Side-chain changes in a nanobody directed at a CesT family chaperone

The target was a Tir chaperone protein (CesT) family protein from Comamonadaceae, possibly a single domain of it.

Target sequence: MASLNHAGFAGYALRARLDPGAPRADGSVALVFDGNMHVLLHPAGRGDIVLEAQVRALPIASLLADDAIMDALAVAGQRPPLDADYLVLSPDEDRLMLQLRVGAAASADEFEVALGRFLDSLTSWRAHFRVL

Starting nanobody, numbered sequentially and not by an antibody scheme: QVQLVETGGGLVQPGGSLRLSCTASGFTLGDSANTWYRQAPGKQRELVAVIFSGSGKTNYTDSVRGRFTISRDNTKNMVYLQMNSLKPEDTAVYYCNVLFSSSWGQGTQVTVSS

Here is the predicted structure of the unmutated complex.
Amino acid sequence: MASLNHAGFAGYALRARLDPGAPRADGSVALVFDGNMHVLLHPAGRGDIVLEAQVRALPIASLLADDAIMDALAVAGQRPPLDADYLVLSPDEDRLMLQLRVGAAASADEFEVALGRFLDSLTSWRAHFRVL
Amino acid sequence: QVQLVETGGGLVQPGGSLRLSCTASGFTLGDSANTWYRQAPGKQRELVAVIFSGSGKTNYTDSVRGRFTISRDNTKNMVYLQMNSLKPEDTAVYYCNVLFSSSWGQGTQVTVSS
């Protein structure tokens, strides 16, 4: 029975007419935007939410995976900081993921702005790697 | 967010060496890939080196390959950049980071000047 305990998300979901369905066993919720942007919402400490989505799968060959990571690191270092979103490796290190932490105190409006920027960043990263 | 502190910069002559150090609070550096970047005045920040978690494999941008060595000491939660055969072109503020973090420290200035 774990669920996201985030008033901003709840307010946004009601306003946007989202039916996120039942939480997963770990309390996370999966949403799909624009038919192909699959976003996980993870409950985080102190009532925060972490948004997460896949940017791309990494090549199986170690040298090609390293090259993809080096390219992403070079691009990330040249950009001004985005609104707290960032790339991470998946736990098994076979995918590049985008994450954004949204504070527990965020309003529905603030959550909507953060989500929109997150989806824009996701689209931009996927276009960079040509995986749209 | 991760807080990062870079130290070890300074003024050196061409051909000299420096060792930069990076510490982090609130994060174990060895759990993720660690990086060094640099930024010269009027230029974009550029990747210098990476050391990958687990394997400890390293990679470098071409301009420093063979001269710089990134390393990690997990017992001290520290990452280092050993810079040898320094050139005036290496003059920059150097930043360490963890994989893809958008948070940056103040950096450490390296100046290579005759």

Every structure and binding outcome described here was predicted by computation, and none was measured in an assay.

The first step introduced S53R/K57Y/N59E into the nanobody's CDR2, and the variant was predicted to associate less readily than the starting design. Originally, binder K57 formed a salt bridge with target D66 and a hydrogen bond to target S62, while binder N59 lay against target M70 and binder S53 grazed target E93. The variant could not be placed reliably, so its contacts were unknown. Removing a positive charge and adding a negative one near D66 may have been unfavorable, but the three mutations could not be judged separately. The starting sequence remained the working design.

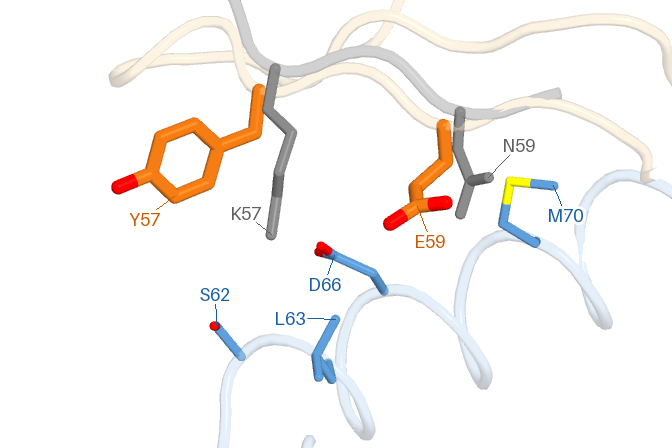
N59E and K57Y near target S62, L63, D66 and M70, with old side chains in gray, new ones in orange and target residues in blue. Each close-up shows one of several predicted models, with close polar atoms joined by dashes; only those that persist from model to model count as bonds in the text.

When V50I was introduced alone, the prediction was looser binding. This CDR2 valine had rested on M70 and L73 of a target helix. Isoleucine is just as nonpolar and only a methylene larger, yet it yielded no dependable model of the complex. Its particular shape may have fitted poorly in this arrangement, although no contacts were available to show how. Valine was retained.

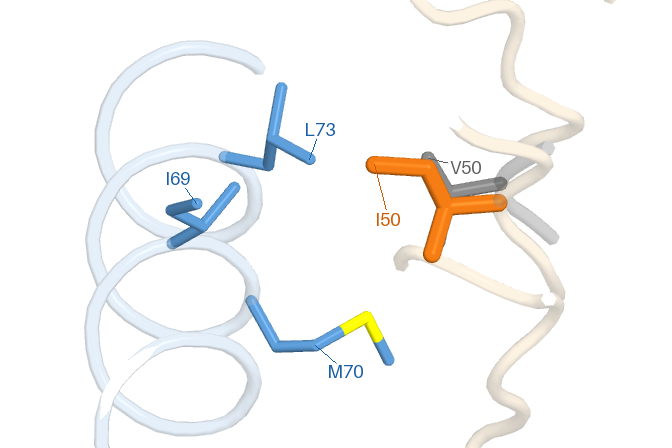
V50I beside target I69, M70 and L73.

With G56R in CDR2, the computed affinity held steady. Neither glycine nor arginine made lasting contact with the target, so the added charge apparently found no partner. The mutation was set aside.

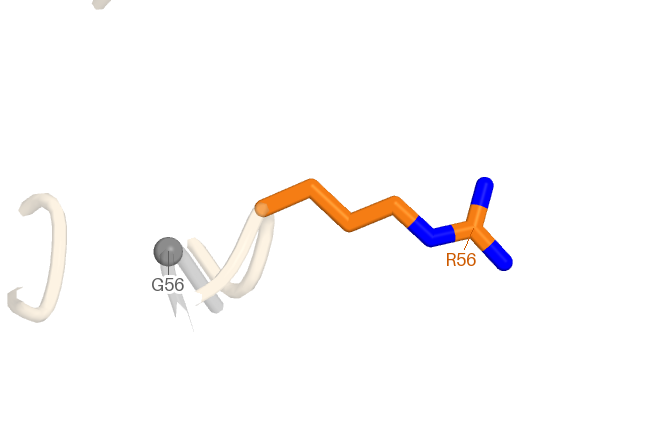
G56R, with no target residue near enough to be drawn.

The F52L/K57R/N59E variant was predicted to associate less readily than the working design, and was dropped. Binder F52 had covered target D66 and I69, beside the contacts made by binder K57 and N59, and the variant's position was too uncertain to show what replaced them. Arginine preserved the positive charge at 57, so loss of that charge could not be the explanation. Suspicion fell partly on N59E, shared with the first step, though the smaller side chain at 52 could also have mattered.

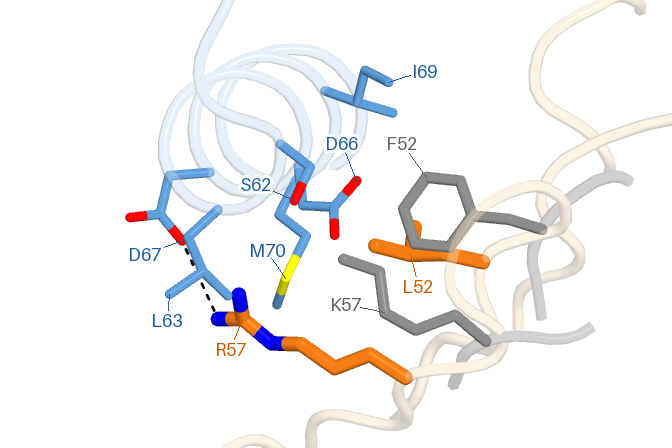
K57R and F52L near target S62, D66, I69 and M70.

Introducing L99Y in CDR3 gave essentially unchanged binding in the model. The leucine had touched L73 on the target helix and L89 on a target strand, whereas the tyrosine lay against target V88. In CDR2, binder V50 lost contact with target M70, and binder F52 with target D66. The larger ring seemed to redistribute the packing without improving it, and was not adopted.

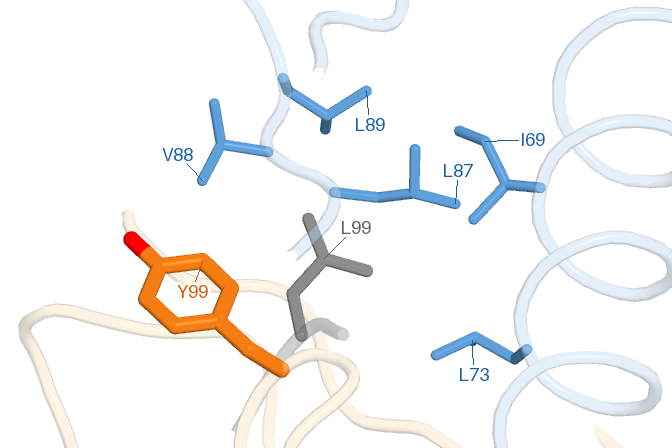
L99Y among target I69, L73, L87, V88 and L89.

With L99Y/F100L/S102N, all in CDR3, the expected affinity again stayed level. Binder Y99 met target V88 as before. Binder F100 had nestled among target A72, L73, L87 and L96, and its leucine replacement touched L73, L87 and V88. At binder position 102, where serine had made no stable contact, asparagine hydrogen-bonded to the backbone of target P80 and D83. The same CDR2 contacts were lost as in the previous step, perhaps offsetting these new bonds. The working design was unchanged.

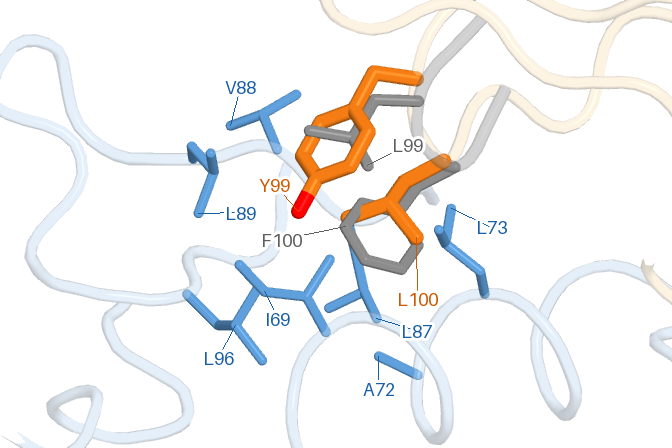
F100L and L99Y near target A72, L73, L87, V88, L89 and L96.

The single mutant F100L was modelled as associating about as readily as the working design. The leucine left the hydrophobic cluster that phenylalanine had occupied and settled on target Y86 and V88, while binder F52 parted from target D66. Despite its extensive packing, the phenylalanine thus appeared to be replaceable. With nothing gained, the mutation was not kept.

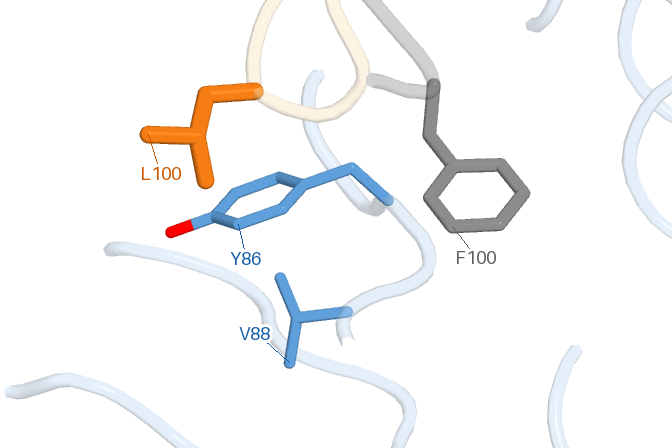
F100L beside target Y86 and V88, with the old binder laid onto the new pose.

When K57L/L99R/F100S was introduced, looser binding was predicted, and the variant was discarded. It removed the lysine that paired with target D66, along with both CDR3 side chains that lay on the target's leucines. No trustworthy arrangement emerged. Arginine at binder position 99 was a plausible liability, since a charge is costly to bury against groups such as target L73 and L89, but it was not tested alone.

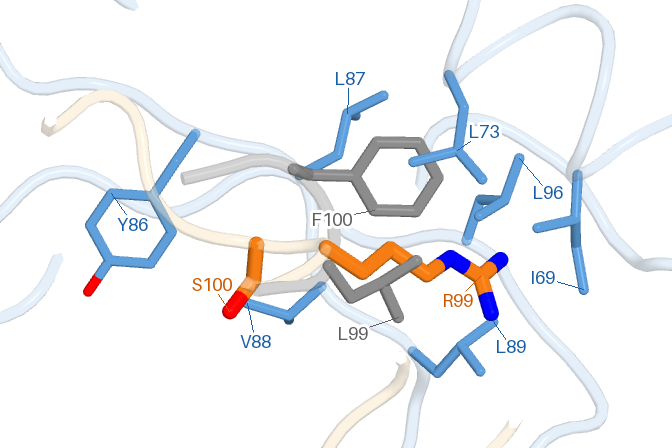
L99R and F100S near target L73, L87, V88, L89 and L96, with the variant laid onto the earlier design's pose.

With T35S/S53G/N59D, the computed affinity fell, and these mutations were also left behind. T35 in CDR1 had touched target L73, and serine lacks its methyl group. Glycine removed the side chain that had brushed target E93, and aspartate put a charge at the position facing target M70. The new contacts could not be established. All three variants with an acid at binder position 59 had now fared poorly, which suggested, without proving, that it suited neither the nonpolar M70 nor the nearby acidic D66.

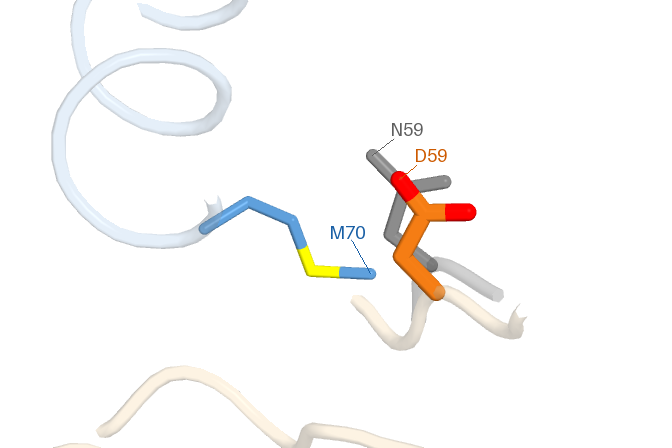
N59D beside target M70.

The V50F/L99V/F100I variant was predicted to associate about as readily as the working design, and was not carried forward. Its pose shifted. Binder F50 reached target I69 as well as M70 and L73, while in CDR3, V99 rested on target Y86 and I100 only skimmed it. Binder F52 exchanged target D66 for L89, binder S55 and N59 gained hydrogen bonds to target E93 and D66 respectively, and binder Q44 left target Q78. Since a phenylalanine was accommodated at 50 here, size alone was unlikely to explain the V50I result.

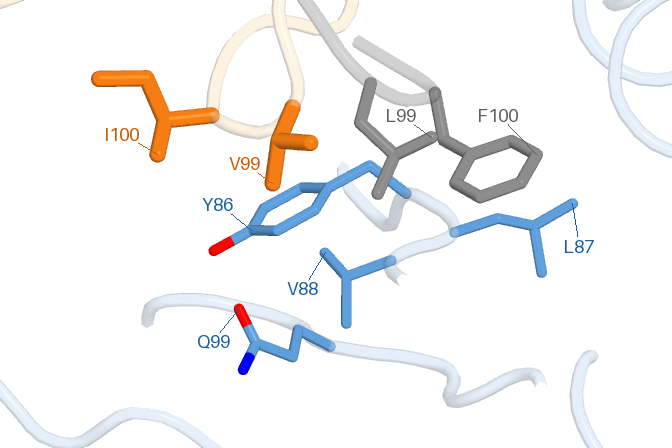
F100I and L99V near target Y86, L87, V88 and Q99, with the old binder laid onto the new pose.

Introducing G56R/K57L/F100G gave tighter predicted binding, and this variant became the working design. Binder R56 had no persistent partner, and binder L57 only grazed target D66, so the salt bridge proved dispensable in this setting. Binder G100 gave up the phenylalanine's packing and formed a main-chain hydrogen bond with the backbone of target L87. Binder L99 now touched L87 too, and binder S102 lay against target A84 and bonded to its backbone. Removing the ring probably let CDR3 approach the strand closely enough for backbone pairing, although the gain belonged to the three mutations together.

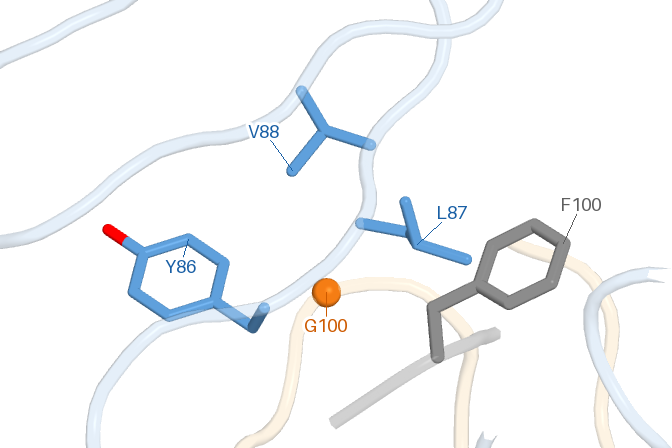
F100G beside target Y86, L87 and V88, with the old binder laid onto the new pose.

With S32V/L99G/S102T added, the expected affinity rose, and all three were carried forward. In CDR1, V32 packed against target V88, where serine had made no lasting contact. Binder G99 surrendered the leucine's contacts with target L87, V88 and L89 and, as the pose shifted, took over the backbone bond to L87 from binder G100, which now bonded to target R79. Binder T102 lay against target R79 and P81 and bonded to the backbone of D83, replacing the serine's contacts with A84 and Y86. Framework Q44 also gained a hydrogen bond to target Q78. The paired glycines seemed to let CDR3 follow the target's backbone while CDR1 supplied nonpolar cover for V88.

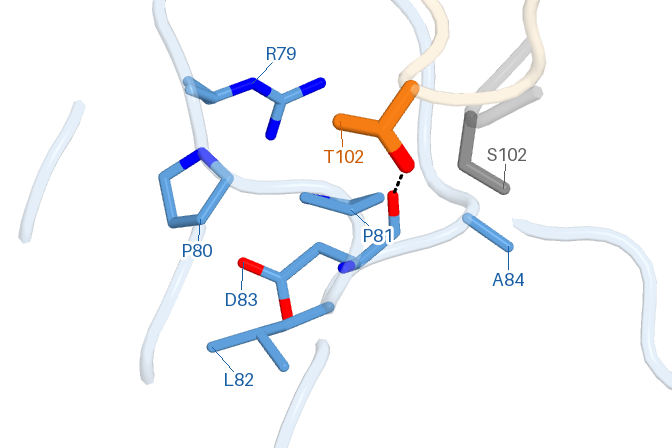
S102T against the target loop from R79 to A84, with the old binder laid onto the new pose.

The V32T/R56D/T102S variant was predicted to associate far less readily than the working design, and was rejected. Binder T32 only brushed target Y86, L87 and V88, suggesting that a hydroxyl was a poor substitute for one of valine's methyl groups. Binder R56 had by now come within slight reach of target E93, whereas aspartate made no steady contact and may have been repelled. Binder S102 lost target R79 but still touched P81 and D83 and bonded to the backbone of P80 and D83. These modest changes did not fully explain so large a loss, nor identify its source.

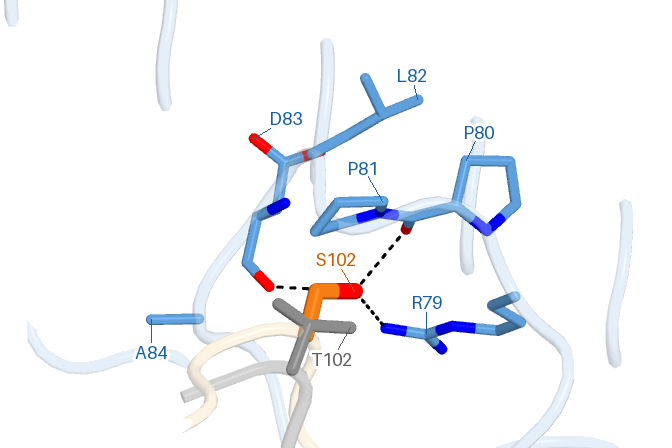
T102S against the target loop from R79 to A84.

When D31N was introduced in CDR1, the prediction was tighter binding. The aspartate had made a backbone-to-backbone hydrogen bond with target L89, but held its negative charge close to target E93. Asparagine kept that bond, packed against L89 and hydrogen-bonded to E93. A neutral amide of nearly the same shape had apparently turned a repulsion into an attraction. Here the gain could be assigned to a single mutation, and it joined the working design.

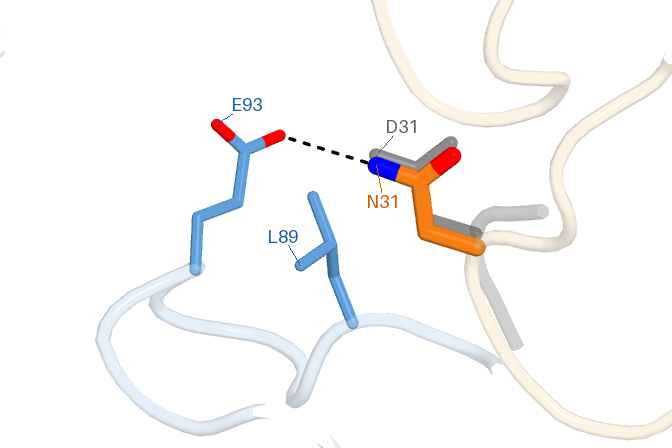
D31N beside target L89 and E93.

With F52M in CDR2, the computed affinity held steady. The phenylalanine had by this stage bridged target I69 and L89, and methionine touched only L89. A flexible nonpolar side chain seemed to suffice, but it offered no advantage, and phenylalanine was kept.

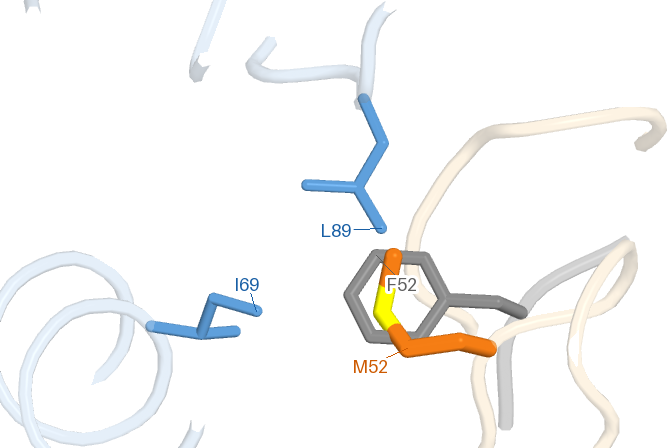
F52M near target I69 and L89.

The best design overall carried D31N/S32V/G56R/K57L/L99G/F100G/S102T. It was predicted to bind far better than the starting nanobody, with moderate confidence in the modelled interface.

Final sequence: QVQLVETGGGLVQPGGSLRLSCTASGFTLGNVANTWYRQAPGKQRELVAVIFSGSRLTNYTDSVRGRFTISRDNTKNMVYLQMNSLKPEDTAVYYCNVGGSTSWGQGTQVTVSS

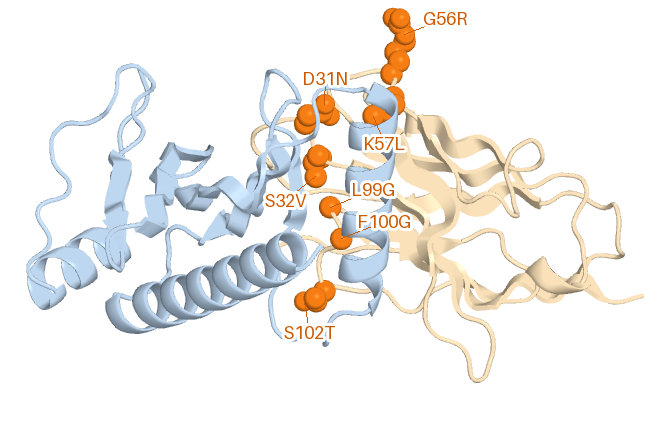
The whole final complex, with the target in pale blue, the binder in pale orange and the side chains that differ from the start as orange spheres.

The predictions favored a binder that covered the target's helix and paired with the backbone of its strand. On the helix, target I69, M70, L73, A74 and G77 were met by uncharged, mostly nonpolar binder residues: A33, T35, Y37, L47, V50, F52, N59 and W104. Binder Y37 also bonded to the backbone of L73, and binder Q44 and R45 engaged target Q78. Along the strand, the favored combination was glycine at binder positions 99 and 100, bonding to target L87 and R79, with a small hydrophobic side chain at 32 over target V88 and a neutral amide at 31 beside target L89 and E93. Threonine at 102 fitted the target loop from R79 to D83, and binder F27, T28 and L29 extended the contact to target R101, Y86, H42 and V50.

The predictions argued most clearly against an acid at binder position 31 and, in the starting pose, isoleucine at 50. Evidence from combined mutations also disfavored acids at 56 and 59, arginine at 99 and a polar residue at 32. Exchanging one hydrophobic CDR3 side chain for another brought no predicted gain, and the most favored design instead relied on close backbone contact and the removal of a like-charge pair.